Designing a minibinder against a bacterial NAD(P)-dependent dehydrogenase

How does a small protein grip a surface that mixes oily side chains with charged ones? Covering nonpolar groups frees them from water, but burying a charge is costly unless it finds a partner. That is the problem posed by the helices, strands and loops of this site on a bacterial NAD(P)-dependent dehydrogenase of the short-subunit alcohol dehydrogenase family.

The target sequence, which may be just one domain of the enzyme: MTVDNTPVWFITGCSTGLGRALATAVLEHGLRAVITARDPAQLADLSDAHPNRALALPLDVTAEDQVEHAVKRAEAEFGRIDVLVNNAG

The starting binder, a helical protein of 74 residues: SKSPEEQFADLAVEETLAIREILKRAGKSELEIDRTLAAFIKDMGKIYKKMISGPNPEKILKGLRKFLKALRAQ

This is the structural model for those sequences.
Amino acid sequence: MTVDNTPVWFITGCSTGLGRALATAVLEHGLRAVITARDPAQLADLSDAHPNRALALPLDVTAEDQVEHAVKRAEAEFGRIDVLVNNAG
Amino acid sequence: SKSPEEQFADLAVEETLAIREILKRAGKSELEIDRTLAAFIKDMGKIYKKMISGPNPEKILKGLRKFLKALRAQ
Repeated sequence: MTVDNTPVWFITGCSTGLGRALATAVLEHGLRAVITARDPAQLADLSDAHPNRALALPLDVTAEDQVEHAVKRAEAEFGRIDVLVNNAG
Repeated sequence: SKSPEEQFADLAVEETLAIREILKRAGKSELEIDRTLAAFIKDMGKIYKKMISGPNPEKILKGLRKFLKALRAQ
């Protein structure tokens, strides 16, 4: 099994604005991203375009249990988090 | 042709990776790297808000490119 050292970004608030622009740029640079929004259906186009490098998750950044769960999902999926972008809050 | 928002995002991603690599090579701890990147991303967010609310986003982008290039020369 080859260790993938491609950086993993975790970005909150990805449905619009800066968060979406960053998520798009990260994925188009060939990097990996956990992309979050309160309604992850709004991220489906990004995650469908990058099925092996994007993980779309629901996240309300004011709910600490959801934040902890999302981080654990990111670690399970990619094994690391290299850059955290707290854009939503 | 990329929008100002897309160009800004490209710069932010590229500089974040460059900063991270520099700090890793300097032997900084993961905690110090995380703090430094969080501060940089927060500052970039402030610049982004100024860019999208102002009349001339291309001028903001040009100034940002010049500033980031000067930082790398150090």

All structures and binding effects here are computed, and none has been tested by experiment. Each candidate is made from, and compared with, the best design so far, called the baseline. Residues belong to the binder unless marked as the target's.

What does R20->L + Y48->F do? On the first helix, R20 forms a salt bridge with target D82 but sits near the like charge of target R80. On the second, Y48 rests against target L18.

Result: Predicted binding is about the same, and the baseline stays. L20 only grazes target D82 and V83, while F48 meets target G17 and L18. K24 picks up a salt bridge to target D82, which may compensate for the one lost.

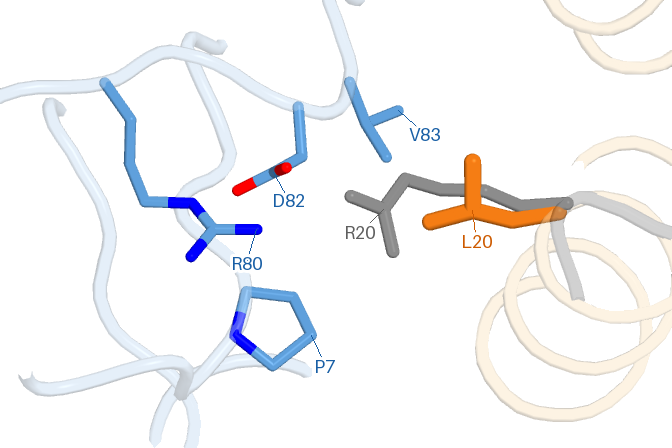
R20->L near target P7, R80, D82 and V83, with the old side chain gray, the new one orange and target residues blue. Each close-up shows one of several predicted models, with close polar atoms joined by dashes; the text goes by what most predictions agree on, which may be fewer bonds.

How does T16->R fare? T16, on the first helix, lies against the target's strand residues W9 and V83.

Result: This is a far poorer predicted binder, with no reliable placement on the target. A long, charged arginine probably cannot fit the nonpolar spot that the small threonine occupies.

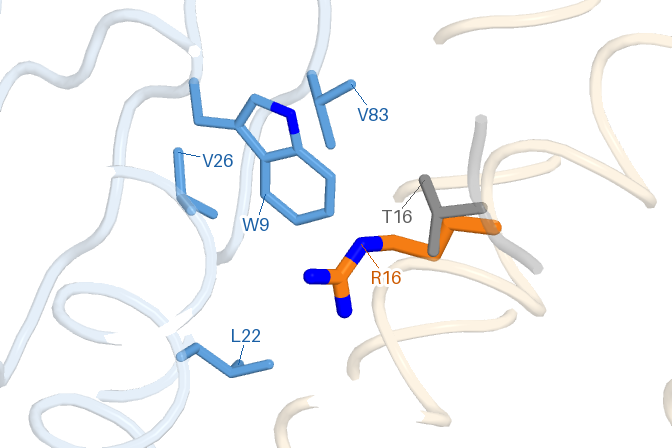
T16->R, overlaid on the baseline's pose, with target W9, L22, V26 and V83.

What about L17->A + Y48->Q, one mutation in each of these helices? L17 touches target P7, W9 and L31, and Y48 covers target L18.

Result: Predicted binding is much weaker, and the bound arrangement becomes uncertain. Both mutations remove hydrophobic surface, a plausible cause, though their shares cannot be separated.

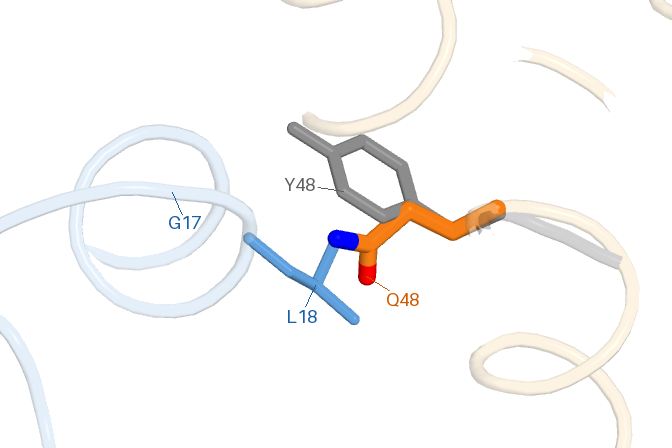
Y48->Q, overlaid on the baseline's pose, with target G17 and L18.

What follows from R20->W + Y48->T? A large ring replaces the arginine paired with target D82, and a short polar side chain replaces the ring on target L18.

Result: The pair is computed to be strongly unfavorable, leaving no trustworthy pose. Since the earlier candidate with L20 manages without arginine, the likelier causes are tryptophan's bulk, the missing ring at position 48, or both.

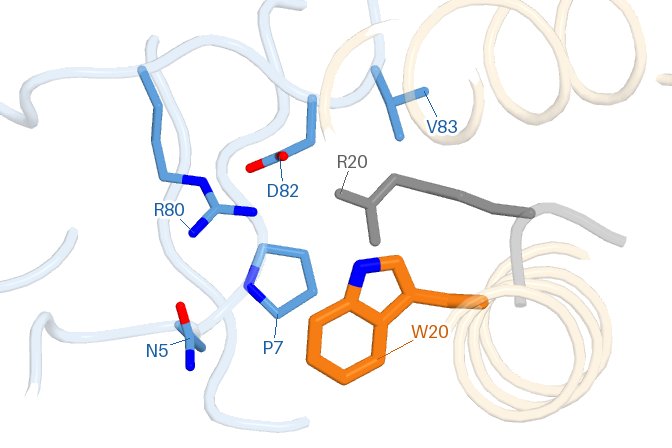
R20->W with target N5, P7, R80, D82 and V83.

How does the site respond to two new rings, V13->W + R20->Y? V13 sits on the first helix among target W9, A25, V26 and H29, while R20 reaches target D82.

Result: The candidate is predicted to bind far worse and cannot be placed with confidence. Valine is already closely surrounded, so tryptophan probably overfills its space, although the tyrosine may contribute.

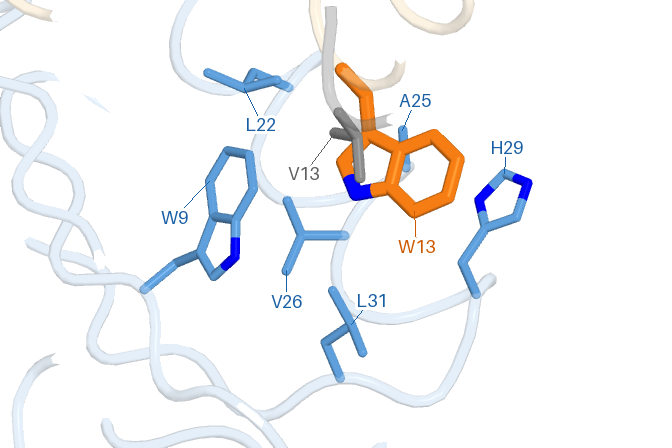
V13->W among target W9, L22, A25, V26, H29 and L31.

What does Y48->F do alone? It removes the hydroxyl from the ring that meets target L18.

Result: Predicted binding is essentially unchanged, so the starting design remains the baseline. F48 contacts target G17 and L18, and K24 is no longer near target R80. The ring appears sufficient without its hydroxyl.

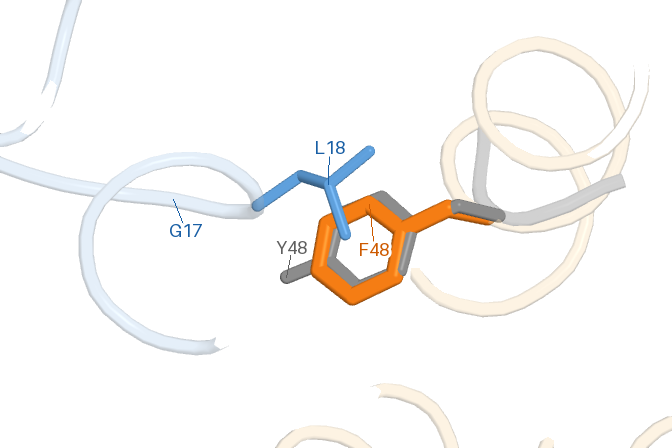
Y48->F beside target G17 and L18.

What happens with D34->F + R35->K, on the second helix? D34 makes only glancing contact with target D82, and R35 has no lasting target contact.

Result: This is a better predicted binder and becomes the baseline. F34 lies against target I81, D82 and L84, while K35 stays unengaged. Elsewhere, I41 gains contact with target W9, and K24 leaves the vicinity of target R80. Trading an acid near another acid for a ring that covers nonpolar surface is the likely benefit, but neither mutation is tested alone.

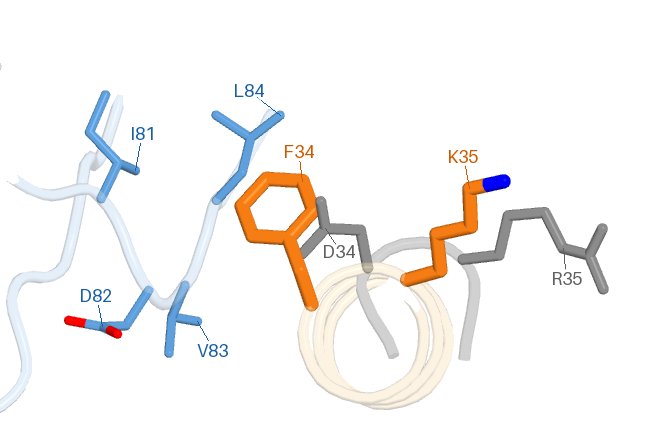
D34->F + R35->K with target I81, D82, V83 and L84.

Farther along that helix, what does I41->L + D43->T do? I41 touches target W9 and V85, whereas D43 has no regular partner on the target.

Result: Predicted binding is stronger, and both mutations are carried forward. L41 keeps target W9 but loses target V85, and T43 makes no stable contact, so the contacts do not explain the gain. Leucine's greater preference for helices or the removal of a charge might contribute.

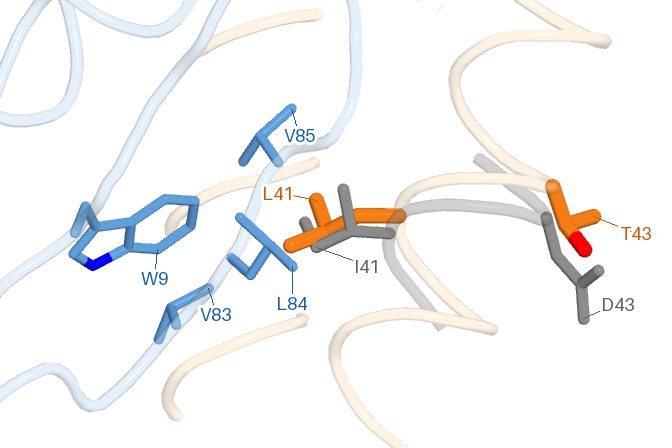
I41->L + D43->T with target W9, V83, L84 and V85.

What is the effect of K28->A? This lysine lies in a binder loop, without sustained target contact.

Result: The mutation is computed to be neutral and is not kept. Alanine makes no lasting contact either, suggesting that this charge matters little to the interface.

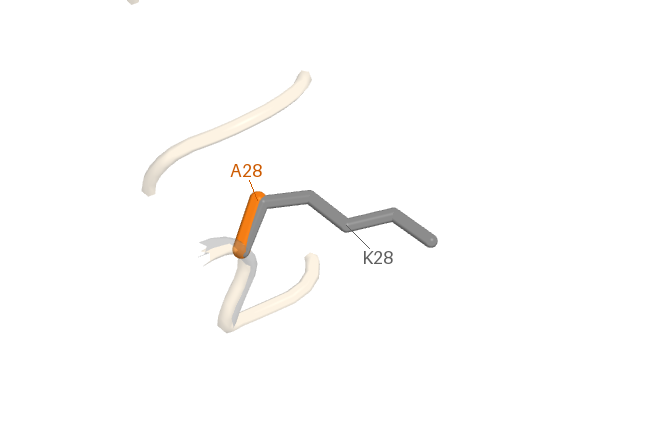
K28->A, with no target residue close enough to draw.

How does L17->F + G45->Y fare? In the current baseline, L17 touches target L31, and G45, on the second helix, just brushes target L18.

Result: The candidate is predicted to bind worse, and the baseline holds. F17 reaches target P7 and L31, and Y45 covers target L18. E5 gains contact with target G17 and L18, including a hydrogen bond to the latter's backbone, but F8 loses its hold on target L18. The added bulk may displace existing packing, so new contacts need not mean a better fit.

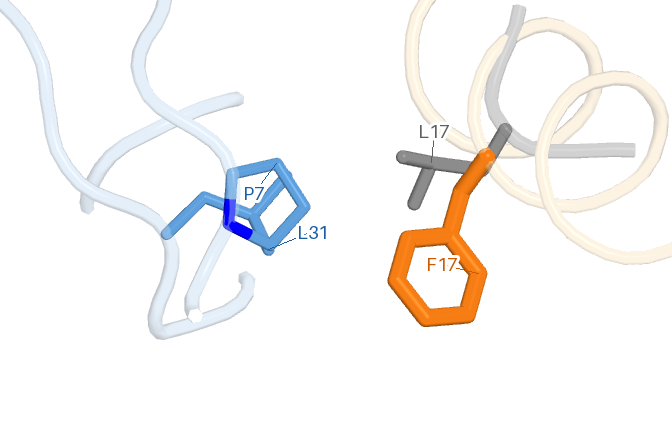
L17->F beside target P7 and L31.

What does adding a charge through A70->K do? A70 is on the third helix and has no consistent target contact.

Result: Predicted binding hardly moves, and alanine stays. The lysine finds no steady partner on the target, which probably explains the indifference.

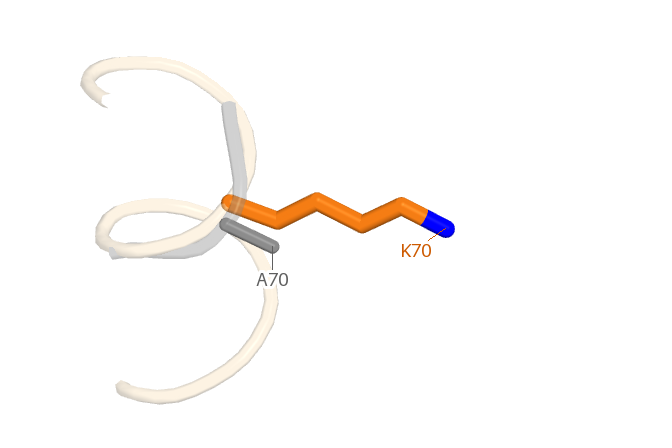
A70->K, with no target residue within drawing distance.

And what of A73->S? It adds a hydroxyl near the end of the third helix, where A73 does not engage the target.

Result: This is an equally good predicted binder, leaving the baseline as it is. S73 remains off the interface, and E14 regains packing against target H29 without evident benefit.

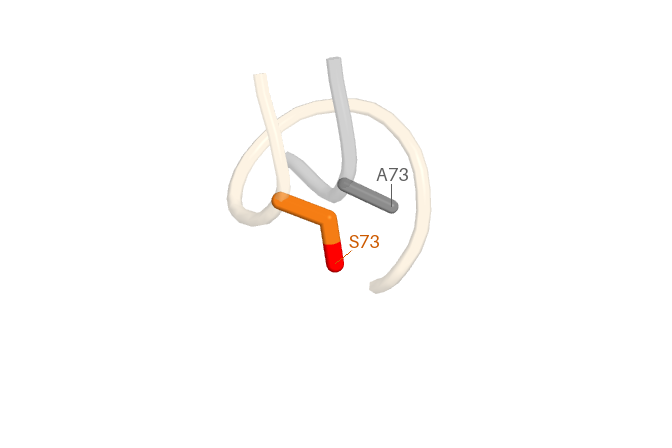
A73->S, with no target residue near enough to show.

What comes of E15->M? This glutamate on the first helix has no persistent contact with the target.

Result: The mutation is computed to be favorable and joins the baseline. M15 has no persistent contact either, so direct packing offers no explanation. Removing an acid from an acid-rich helix may ease repulsion within the binder.

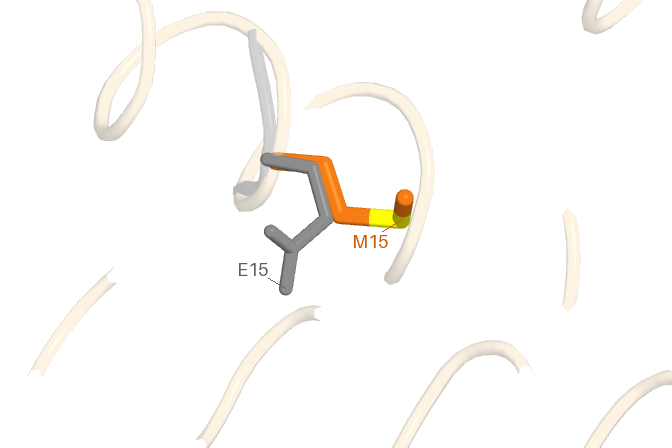
E15->M, with no target residue close enough to appear.

How does the first helix take A9->W + D10->T? A9 sits against target A21 and L22, and D10 against target H29.

Result: Predicted binding is far weaker. W9 of the binder touches target L18, A21 and L22, but T10 merely skims target A25. F8 loses target L18, and E14 loses its hydrogen bond to target H29. Tryptophan may wedge the helices apart, though the mutation at position 10 could share the blame.

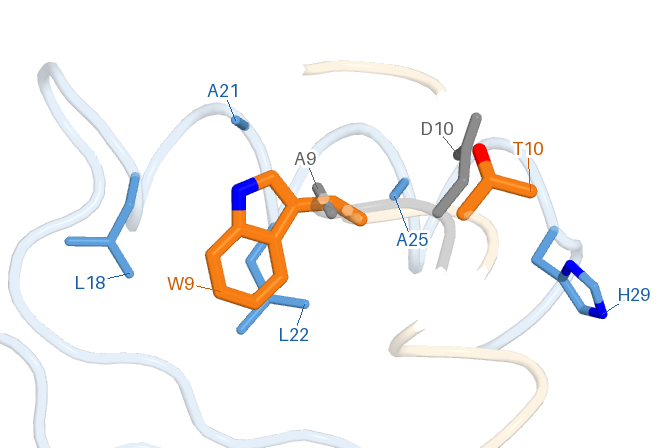
A9->W + D10->T with target L18, A21, L22, A25 and H29.

What happens with M15->A + Y48->F? M15 lies off the interface, and Y48 still rests on target L18.

Result: The candidate is predicted to bind about as well and is not adopted. A15 has no steady target contact, and F48 again meets target G17 and L18. Because Y48->F alone is neutral in the starting design, this suggests that the gain at position 15 comes from losing glutamate more than from acquiring methionine.

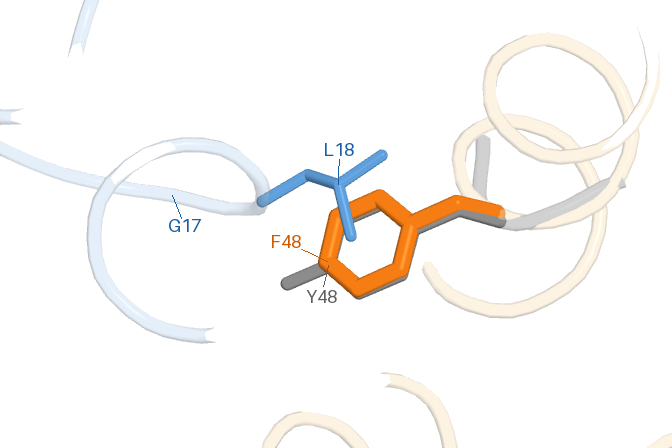
Y48->F with target G17 and L18.

What about A9->Q + E14->R? A9 faces target A21 and L22, while E14 both leans on target H29 and hydrogen-bonds to it.

Result: This is a much poorer predicted binder, and no dependable complex emerges. As with tryptophan, a larger side chain at position 9 may prevent close approach, though this pair cannot rule out a role for the charge reversal.

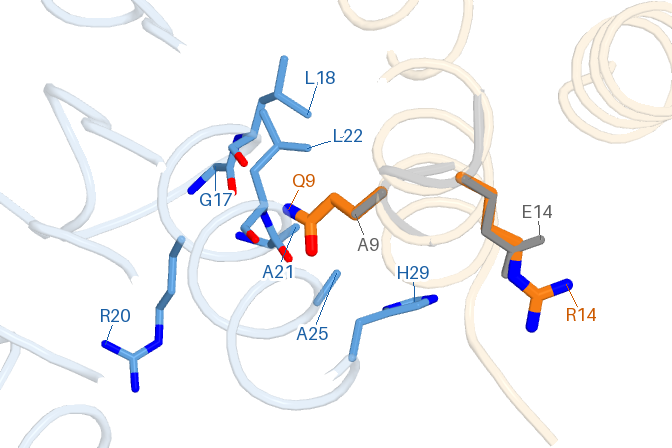
A9->Q + E14->R, overlaid on the baseline's pose, with target residues including A21, L22, A25 and H29.

What does A38->V change? A38, on the second helix, is only just within reach of target L84.

Result: Predicted binding stays level, and alanine is retained. V38 settles against target L84, but F34 loses target I81, so one contact may simply be traded for another.

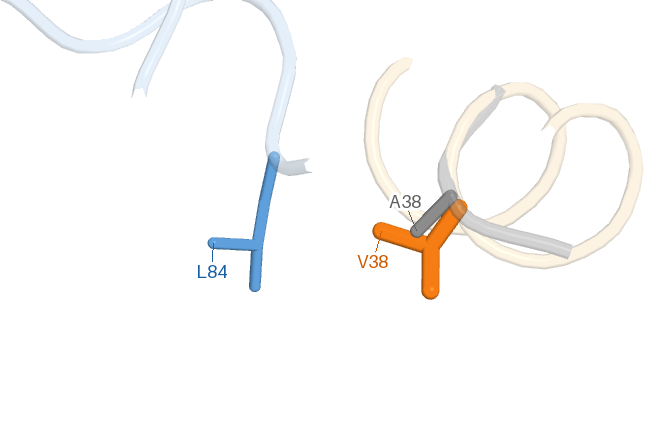
A38->V beside target L84.

How do two charge reversals, E5->K + E14->R, play out? E5, early in the first helix, lightly brushes target A21, and E14 hydrogen-bonds to target H29.

Result: The pair is computed to be about neutral, and the baseline stands. K5 contacts target G17 and A21, while R14 touches target H29 without the hydrogen bond. D10 switches from packing against that histidine to hydrogen-bonding with it, perhaps compensating, and R20 gains target P7. Tolerance of R14 here points to glutamine as the likelier problem in A9->Q + E14->R.

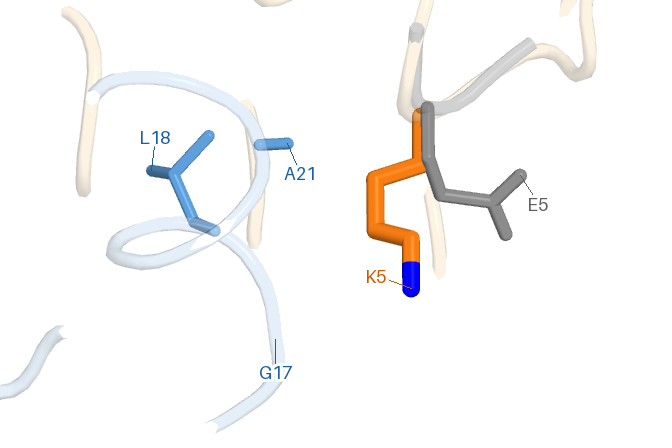
E5->K with target G17, L18 and A21.

The best design overall carries E15->M + D34->F + R35->K + I41->L + D43->T. It is a far better predicted binder than the start, with a confidently modeled interface.

Its sequence: SKSPEEQFADLAVEMTLAIREILKRAGKSELEIFKTLAAFLKTMGKIYKKMISGPNPEKILKGLRKFLKALRAQ

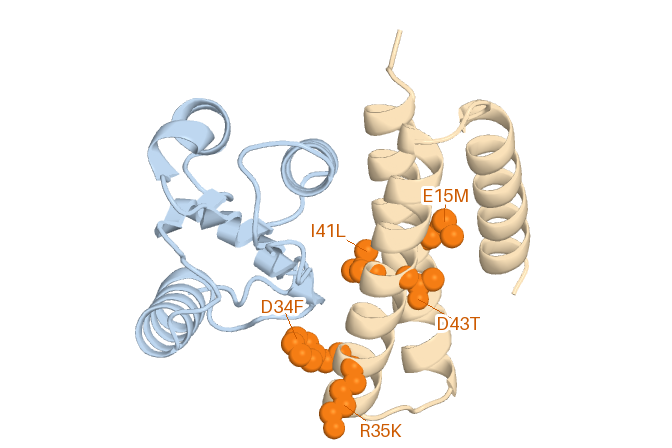
The final complex, with the target pale blue, the binder pale orange and the side chains that differ from the start as orange spheres.

So what does this target want from a binder? The predictions favor a first helix with compact side chains where it lies against the target: A9 on target A21 and L22, V13 among target W9, A25, V26 and H29, and T16 on target W9 and V83. Larger hydrophobic residues flank them, F8 on target L18 and L17 on target L31. The polar contacts, D10 and E14 with target H29 and R20 with target D82, seem more negotiable, at least when a neighbor can take over the bond.

On the second helix, the predictions favor nonpolar coverage: F34 over target I81, D82 and L84, L41 on target W9, and either tyrosine or phenylalanine at position 48 on target L18. F34 and L41 each arrive with a companion mutation, so their individual value is inferred. Away from the interface, an uncharged residue is preferred to glutamate at position 15.

The predictions argue against arginine at position 16 and, on the evidence of paired mutations, against larger residues at 9 or 13, nonaromatic polar residues at 48, and added rings at 17 and 45 together. Alanine at 17 and aromatic residues at 20 also remain suspect. Extra bulk looks most promising where it covers open nonpolar surface without disturbing the packing already in place.